# Fitting a nanobody to HypA

The surface this nanobody covers mixes helices and loops, with aromatic and other hydrophobic side chains lying among histidines and acidic residues. It belongs to the hydrogenase nickel incorporation protein HypA from Chloroflexota.

The target sequence, possibly a single domain of the protein: MNSMRRAAIYKLAAAAHEMELDVMSGVLHRADDGRWQIGDHDLDTWLDVHSGEELVLVLGSLADEREVQVRTCRTCGRDYTELECPHCRANRIRLRGHA

The starting 121-residue nanobody: EVQLLESGGGEVQPGGSLRLSCAASGFTLSKFYMHWYRQAPGKQREWVSTINRKGKTAYASSVKGRFTISRDNAKNTLYLQMSSLRAEDTAVYYCAKSDFLVFFSGSSKYWGQGTLVTVKP

Here is the predicted structure of the unmutated complex.
């Protein structure tokens, strides 16, 4: 199991939620009526309500075993797996009082 | 505490109309996706209709054109106006509130107790 990849996906989901985006997580399955569900979320319902909207769809499978790319921050030299260096991000928040 | 209380169910003849109400307390109804579901005897609970935070609506194909979901934000109440009722609409109708990020609670929906709608054959 790639616990680092799983943790990175959860951090992305939490950030999306803080931006007031809708986040569904859970086992993808088909209900008896043929509708797709993620956990107890009805995916088809979400799609029906948002029909006609321009969307960005981000999908991550938690069963994916691919290694998360480790990057080296050019500023502080630390390794990280996030989209930006979390040490440098936290330092900006500390110095500026906000993100 | 989140509470959802359905009312307005009863017996009706085919072709008749009913309006269901769901009084919400413990949260602001318009900040969440709100739903109607129904469960006929011996069947799985099925989705009927949804209204999102911006008031956009969607309906199951079996009820589209006959049912209308709406809300009154001042009364914190969700409605389902049902018309042209058929025998297959007989079910317990449930109001539901969705949360869209539930990693640790195990459930993304809060349910009312339901109100029975019986359409006579």
């Amino acid at each position: 199991m790639n616990s680092m990849r799983r943790a990175a996906i959860y951090k992305l989901a939490a950030a999306a939620h803080e931006m007031e985006l809708d986040v569904m997580s859970g086992v993808l399955h088909r209900a008896d009526d043929g509708r797709w569900q993620i956990g107890d979320h009805d995916l088809d319902t979400w799609l029906d309500v948002h029909s006609g909207e321009e969307l960005v769809l981000v999908l991550g499978s938690l069963a994916d075993e691919r290694e998360v790319q480790v990057r080296t921050c050019r500023t502080c030299g630390r390794d990280y797996t996030e989209l930006e260096c979390p040490h440098c991000r936290a330092n900006r928040i500390r110095l500026r009082g906000h993100a | 505490e989140v509470q959802l209380l359905e009312s307005g169910g009863g017996e009706v003849q085919p072709g008749g109309s009913l309006r269901l109400s769901c009084a919400a307390s413990g949260f602001t109804l318009s900040k969440f996706y709100m739903h109607w579901y129904r469960q006929a005897p011996g069947k799985q609970r099925e989705w009927v209709s949804t209204i999102n935070r911006k008031g956009k609506t969607a309906y199951a194909s079996s009820v589209k054109g006959r049912f209308t979901i709406s809300r009154d934000n001042a009364k914190n109440t969700l409605y389902l106006q049902m018309s042209s009722l058929r025998a297959e609409d007989t079910a317990v109708y449930y109001c539901a509130k969705s949360d869209f990020l539930v990693f640790f609670s195990g459930s993304s929906k809060y349910w009312g107790q339901g109100t029975l709608v019986t359409v006579k054959p």

Nothing here is measured: structures and binding effects alike are computational predictions. Numbering runs sequentially along each chain, not by an antibody scheme.

All three of the nanobody's binding loops, CDR1, CDR2 and CDR3, meet the target. Every replacement is in the binder, and each variant is built from and compared with the best design so far, called the reference.

## 1. V102P

Q: Does V102P help or hurt?

A: It helps predicted binding, and this variant becomes the reference. In CDR3, V102 only grazes target S25, whereas proline nestles against target A13, H17 and V23. The backbone of binder F103 also gains a hydrogen bond to target S25. Proline restricts backbone motion, so it may hold the loop in a shape that suits this patch.

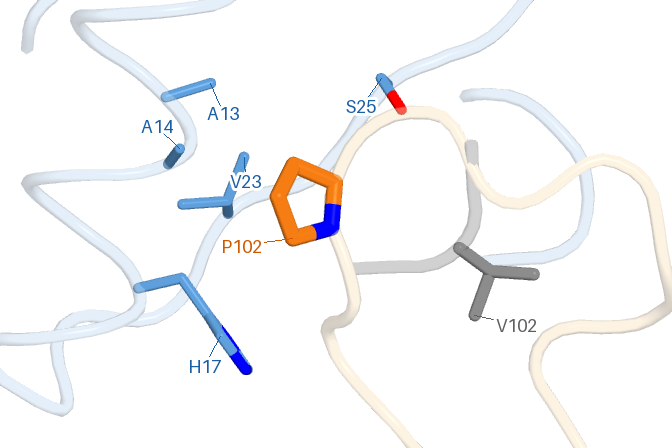
V102P near target A13, H17 and V23, with the old binder laid onto the new pose, the old side chain gray, the new one orange and target residues blue. The close-ups each come from a single predicted structure, whose polar contacts are dashed; the text counts only contacts that most of the models share.

## 2. S107Y

Q: Is S107Y likely to hurt the interaction?

A: Yes, predicted binding falls sharply. This CDR3 serine hydrogen-bonds to target D40, which tyrosine only brushes, and binder S108 stops resting against target H41. The large ring may be hard to accommodate here.

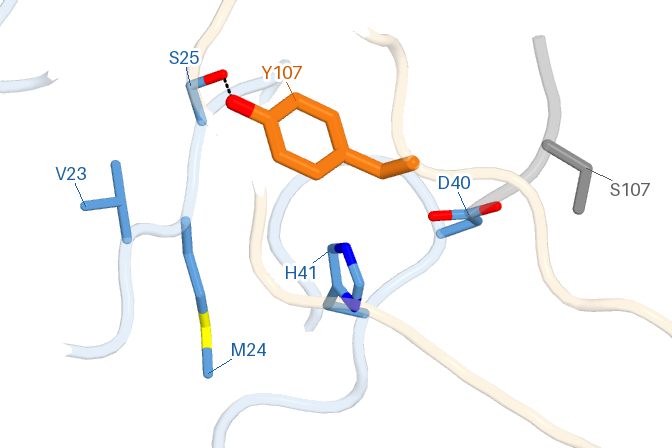
S107Y near target D40 and H41, with the old binder laid onto the new pose.

## 3. A58V, F100M and S107F

Q: Should I prioritize a binder with A58V, F100M and S107F?

A: No, it is expected to bind far less well. In the reference, CDR2's A58 touches target D48 and V49, CDR3's F100 sits among target D22, V23, M24, H41 and W46, and binder S107 bonds to target D40. The variant cannot be placed reliably on the target, and no single replacement can take the blame.

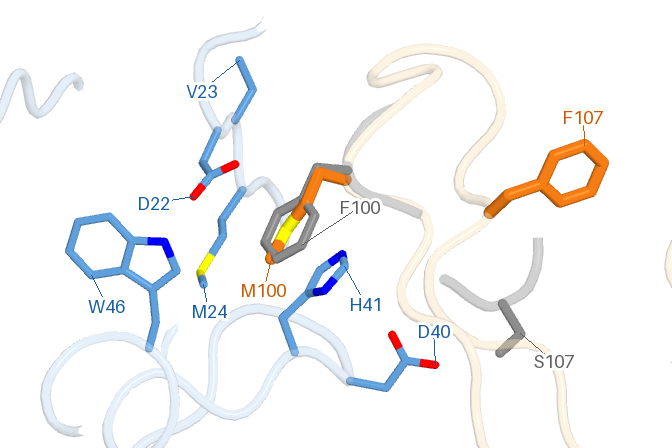
F100M and S107F with target M24, D40, H41 and W46.

## 4. A58R, L101F and F103M

Q: After A58R, L101F and F103M, does the binder attach better?

A: No, modelled attachment is much weaker. Besides enlarging A58, this alters two CDR3 residues: L101, which leans on target H17, and F103, which lies against target Y10, A13, S25 and L62. The new binding arrangement is too uncertain to reveal the cause.

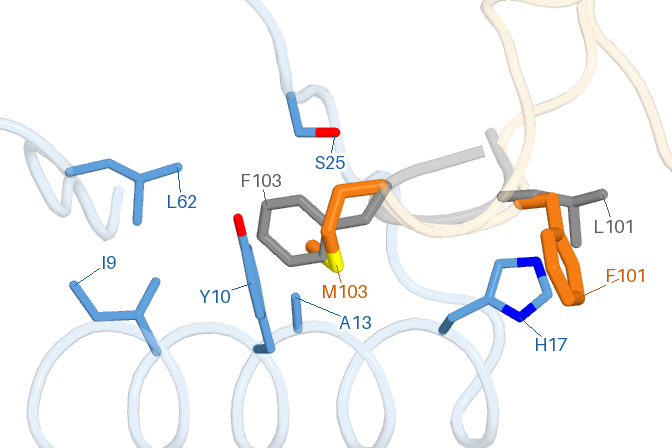
F103M and L101F with target Y10, A13, H17 and S25.

## 5. F100L

Q: Does F100L help or hurt?

A: It hurts predicted binding badly, leaving no dependable model of the complex. Leucine is hydrophobic too, but smaller and branched. The site bordered by target M24, H41 and W46 probably favors phenylalanine's broad, flat ring.

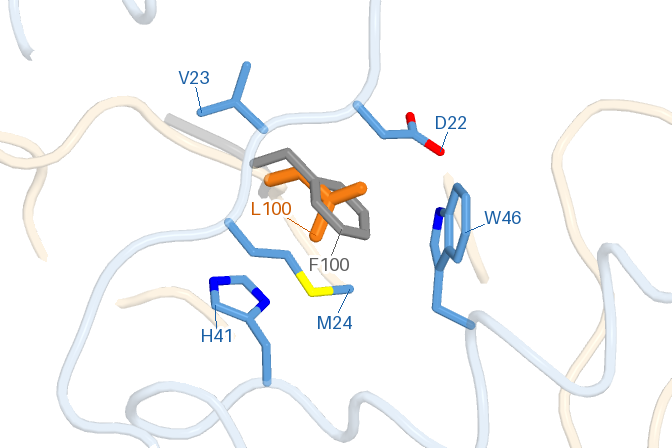
F100L among target D22, V23, M24, H41 and W46.

## 6. S107P

Q: Could you tell me whether S107P is likely to hurt the interaction?

A: The predicted interaction stays about the same, and the reference is kept. Proline gives up the hydrogen bond to target D40 at little apparent cost. That suggests tyrosine's trouble at this position comes more from its bulk than from the missing bond.

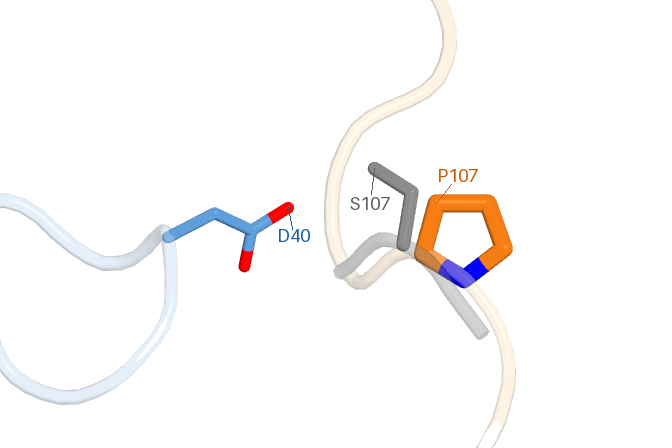
S107P beside target D40.

## 7. F100M

Q: Does F100M on its own deserve priority?

A: No, computed binding falls. Methionine keeps the backbone hydrogen bond to target H17 and still meets target D22, M24 and W46, but no longer V23 or H41. Binder F103 also loses its contact with target A13 and its bond to S25, while binder S107 lets go of target D40. A flexible chain may imitate the ring better than leucine does, though incompletely.

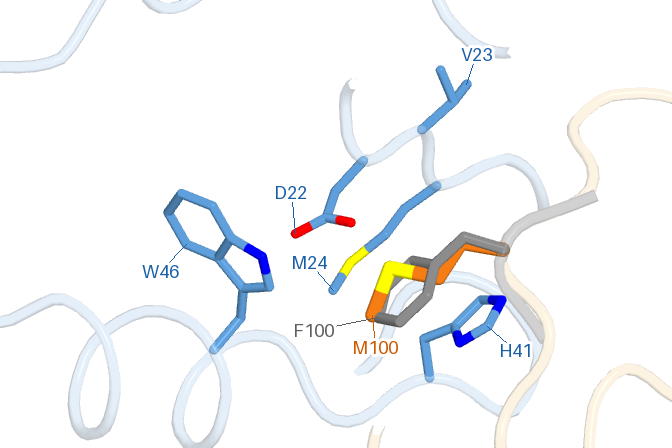
F100M among target D22, V23, M24, H41 and W46.

## 8. Y33H

Q: Does the binder attach better with Y33H?

A: No, it is predicted to attach less well. In CDR1, Y33 both rests against and hydrogen-bonds to target D22, W46 and H50. Histidine only skims them, probably because it is shorter. Binder N52 trades its bond to target H50 for one to the target V49 backbone, and binder A58 loses touch with that valine.

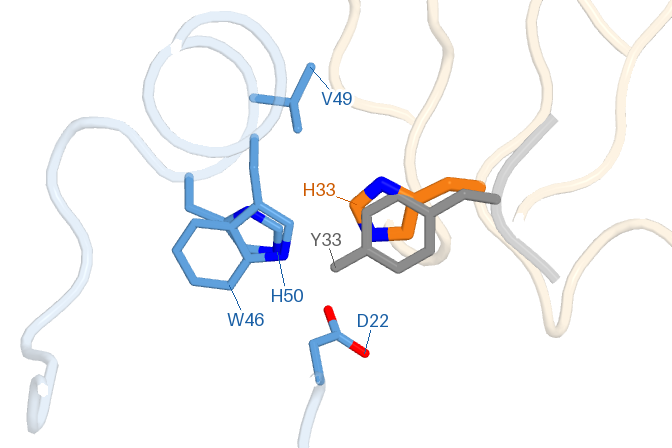
Y33H with target D22, W46, V49 and H50.

## 9. F103E

Q: Is F103E a help or a hindrance?

A: A hindrance, since predicted binding drops. Phenylalanine's contacts with target Y10, A13, S25 and L62 dwindle to a glancing touch on S25. Binder L101 loses target H17, and binder P102 exchanges target V23 for A14. A charged carboxylate is presumably a poor match for this largely nonpolar patch.

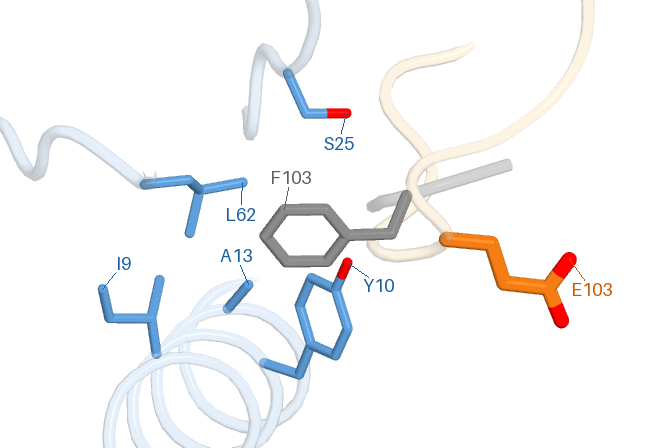
F103E with target Y10, A13, S25 and L62.

## 10. K109H

Q: Is K109H likely to weaken the interaction?

A: Yes, the modelled interaction is weaker. In CDR3, K109 donates a hydrogen bond to the backbone of target D40, while histidine simply lies against that residue. Lysine's length and flexibility may be what bring a donor within reach.

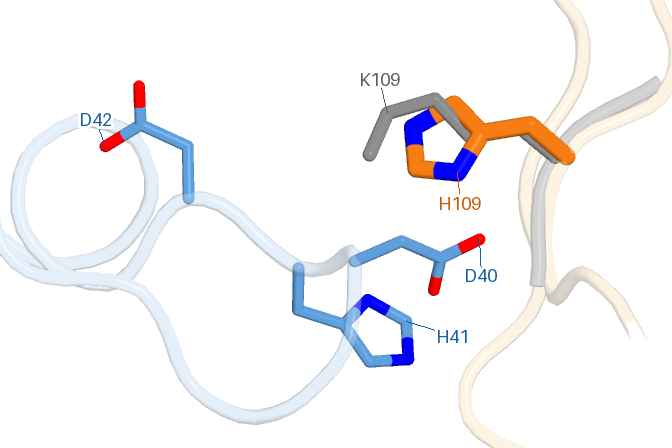
K109H beside target D40, H41 and D42.

## 11. Y33R

Q: Should Y33R be among the first binders I make?

A: No, expected binding falls steeply. With no trustworthy placement of this variant, arginine's contacts are unknown. Although it could in principle pair with target D22, it probably cannot reproduce tyrosine's fit against target W46 and H50.

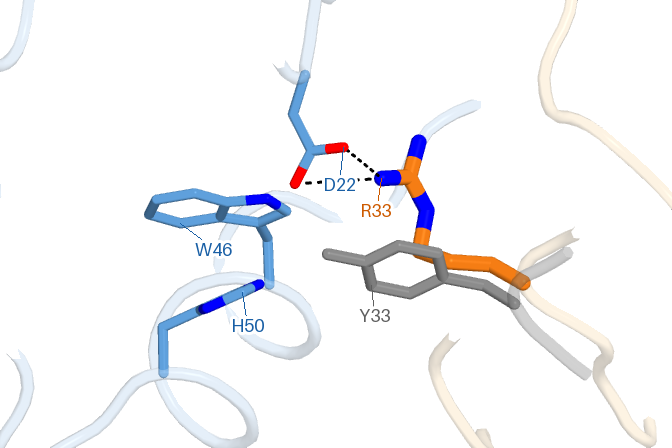
Y33R with target D22, W46 and H50.

## 12. R53K, F100P and F103L

Q: Could you say whether R53K, F100P and F103L improve attachment?

A: They make predicted attachment far worse. The replacements alter CDR2's R53, which forms a salt bridge with target D22, and remove two aromatic rings from CDR3. Losing F100 is a plausible cause given its single replacements, but the complex is uncertain and the effects cannot be separated.

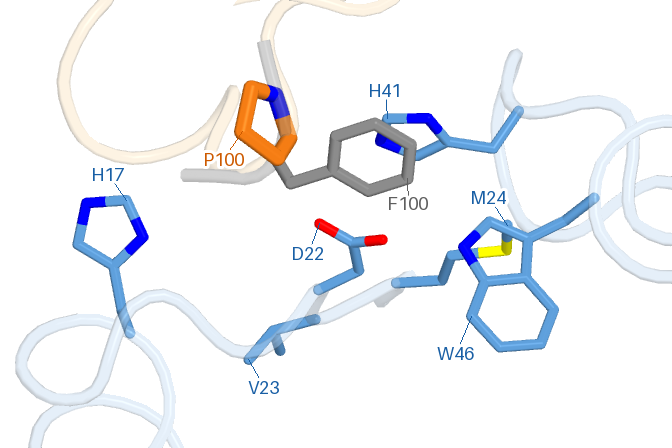
F100P near target H17, M24, H41 and W46, with the variant laid onto the reference's pose.

## 13. Y33F

Q: Does Y33F help or hurt?

A: It hurts greatly in the prediction. The ring still meets target W46 and H50, and now V49, but without the hydroxyl its hydrogen bonds to target D22, W46 and H50 disappear. Binder S108 also stops resting on target H41. Polar interactions appear central here, which might explain why histidine costs less.

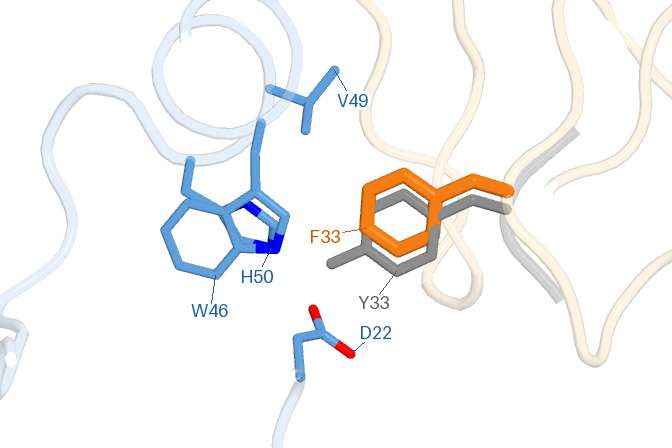
Y33F with target D22, W46, V49 and H50.

## 14. F100L, F103T and K109D

Q: Are F100L, F103T and K109D together likely to hurt?

A: Yes, computed binding is much poorer, and the binder's position is unresolved. F100L alone already causes a large loss. Shrinking binder F103 and putting a negative charge near target D40 could add to it, but this variant cannot show that.

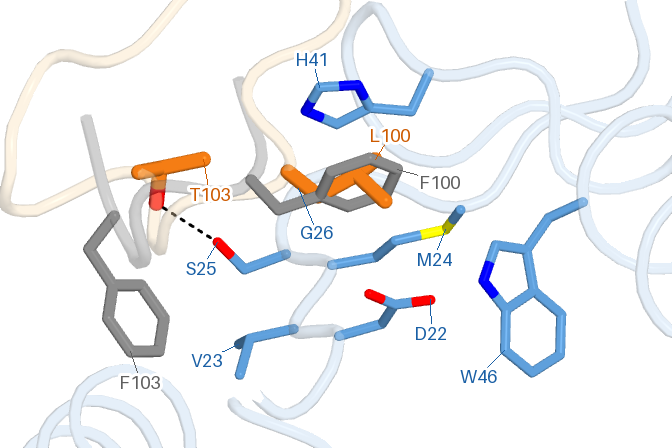
F100L and F103T with target M24, S25, H41 and W46.

## 15. F100H

Q: Should I prioritize F100H?

A: No, predicted binding drops a long way, and no reliable contacts can be read from the model. Histidine retains a flat ring, but a smaller, more polar one. The site around target M24 and W46 seems to need size and hydrophobicity as well as flatness.

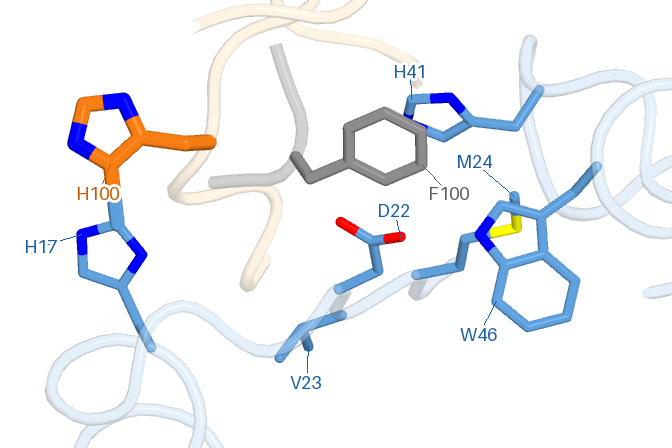
F100H among target H17, V23, M24, H41 and W46.

## 16. F103I

Q: After F103I, does the binder hold on better?

A: No, its predicted hold is weaker. Isoleucine keeps target Y10 and A13 but loses S25 and L62. Binder N52 loses its bond to target H50, and binder S108 no longer presses against target H41. A compact, branched side chain apparently covers too little of the patch.

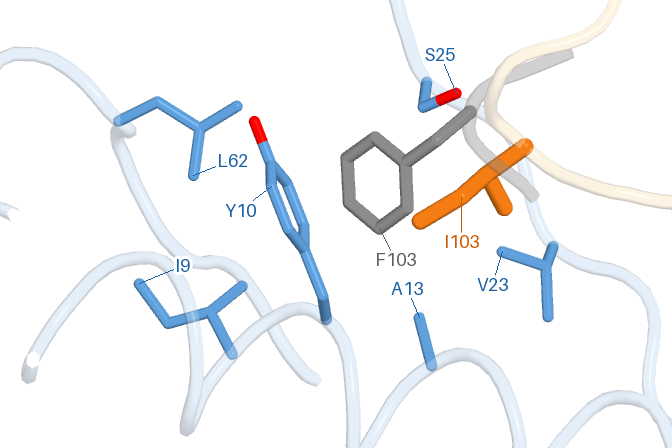
F103I with target Y10, A13, S25 and L62.

## 17. K56R, S98E and L101G

Q: Do K56R, S98E and L101G help or hurt?

A: They help predicted binding, and all three join V102P in the new reference. In CDR2, R56 keeps lysine's salt bridge to target E53 and its bonds to the backbone of target V49 and S51, while lying against E53 instead of V49. In CDR3, S98 has no steady partner, but E98 touches and hydrogen-bonds to target H41. Binder G101 trades leucine's contact with target H17 for a backbone-to-backbone bond with target V23.

Meanwhile, binder F103 loses its contact with target A13 and its bond to S25, and binder S108 fits less closely against target H41. Glutamate's reach and glycine's backbone freedom may outweigh those losses, but none of the three replacements can be credited alone.

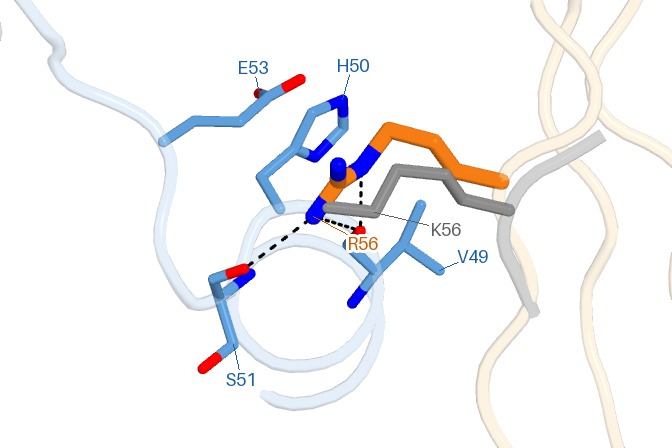
K56R with target V49, H50, S51 and E53.

## 18. A58S

Q: Would A58S be likely to hurt the interaction?

A: Yes, it is predicted to hurt. Serine hydrogen-bonds to target D48 but gives up alanine's snug fit against target D48 and V49. Across CDR2, T50 loses target V49, and binder N52 and R53 lose bonds to target H50 and E20, respectively. New contacts, including a salt bridge from binder K54 to target E53, apparently do not compensate.

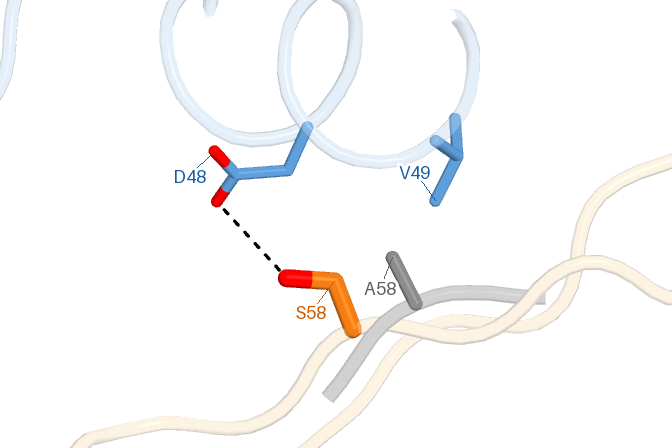
A58S beside target D48 and V49.

## 19. R56Y

Q: Is R56Y worth prioritizing?

A: No, expected binding falls. Tyrosine still lies against target E53, but the salt bridge and the bonds to the backbone of target V49 and S51 are gone. Binder R53 also loses its bond to the target E20 backbone. The site seems to prefer a long, positively charged donor.

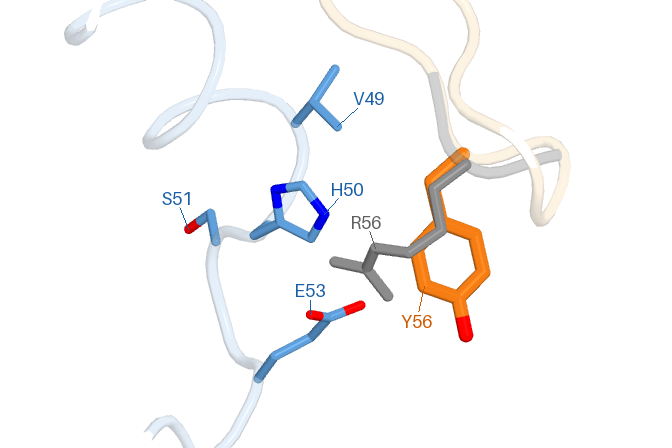
R56Y with target V49, H50, S51 and E53.

## The resulting design

Variant 17 is the best overall, carrying K56R, S98E, L101G and V102P. It is predicted to bind far better than the starting nanobody, with moderate confidence in the modelled interface.

Its sequence: EVQLLESGGGEVQPGGSLRLSCAASGFTLSKFYMHWYRQAPGKQREWVSTINRKGRTAYASSVKGRFTISRDNAKNTLYLQMSSLRAEDTAVYYCAKEDFGPFFSGSSKYWGQGTLVTVKP

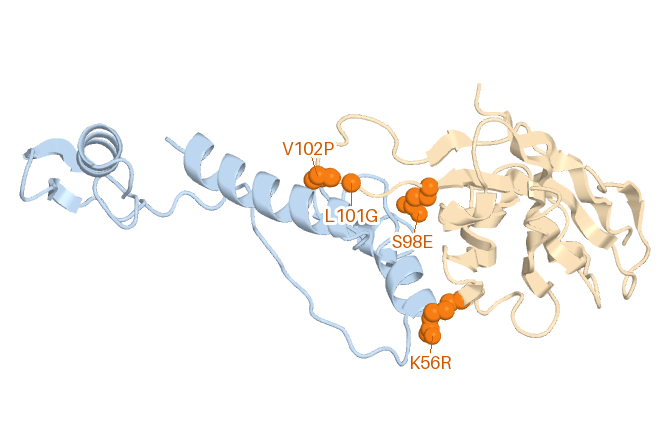
The whole complex, with the target pale blue, the binder pale orange and the side chains that differ from the start as orange spheres.

## What this target wants from a binder

The predictions favor two aromatic anchors. Binder Y33 supplies a ring and a hydroxyl to target D22, W46 and H50, while binder F100 sets a large hydrophobic ring among target V23, M24, H41 and W46. Every replacement tried at either position lowers predicted binding. Phenylalanine is also preferred over isoleucine or glutamate at binder position 103, although it retains only target Y10 in the final model.

Around the anchors, the predictions favor proline at binder position 102, a small nonpolar alanine at 58, a long positive side chain at 56 facing target E53, and lysine at 109 reaching the target D40 backbone. Binder E98 and G101 are supported only in combination with R56. Binder position 107 accepts serine or proline.

The models argue against a bulky ring at 107, against shrinking the hydrophobic anchors or making them polar, and against removing Y33's hydroxyl. They also caution against judging a replacement by one new hydrogen bond: A58S gains one, yet disturbs its neighbors' contacts and lowers predicted binding.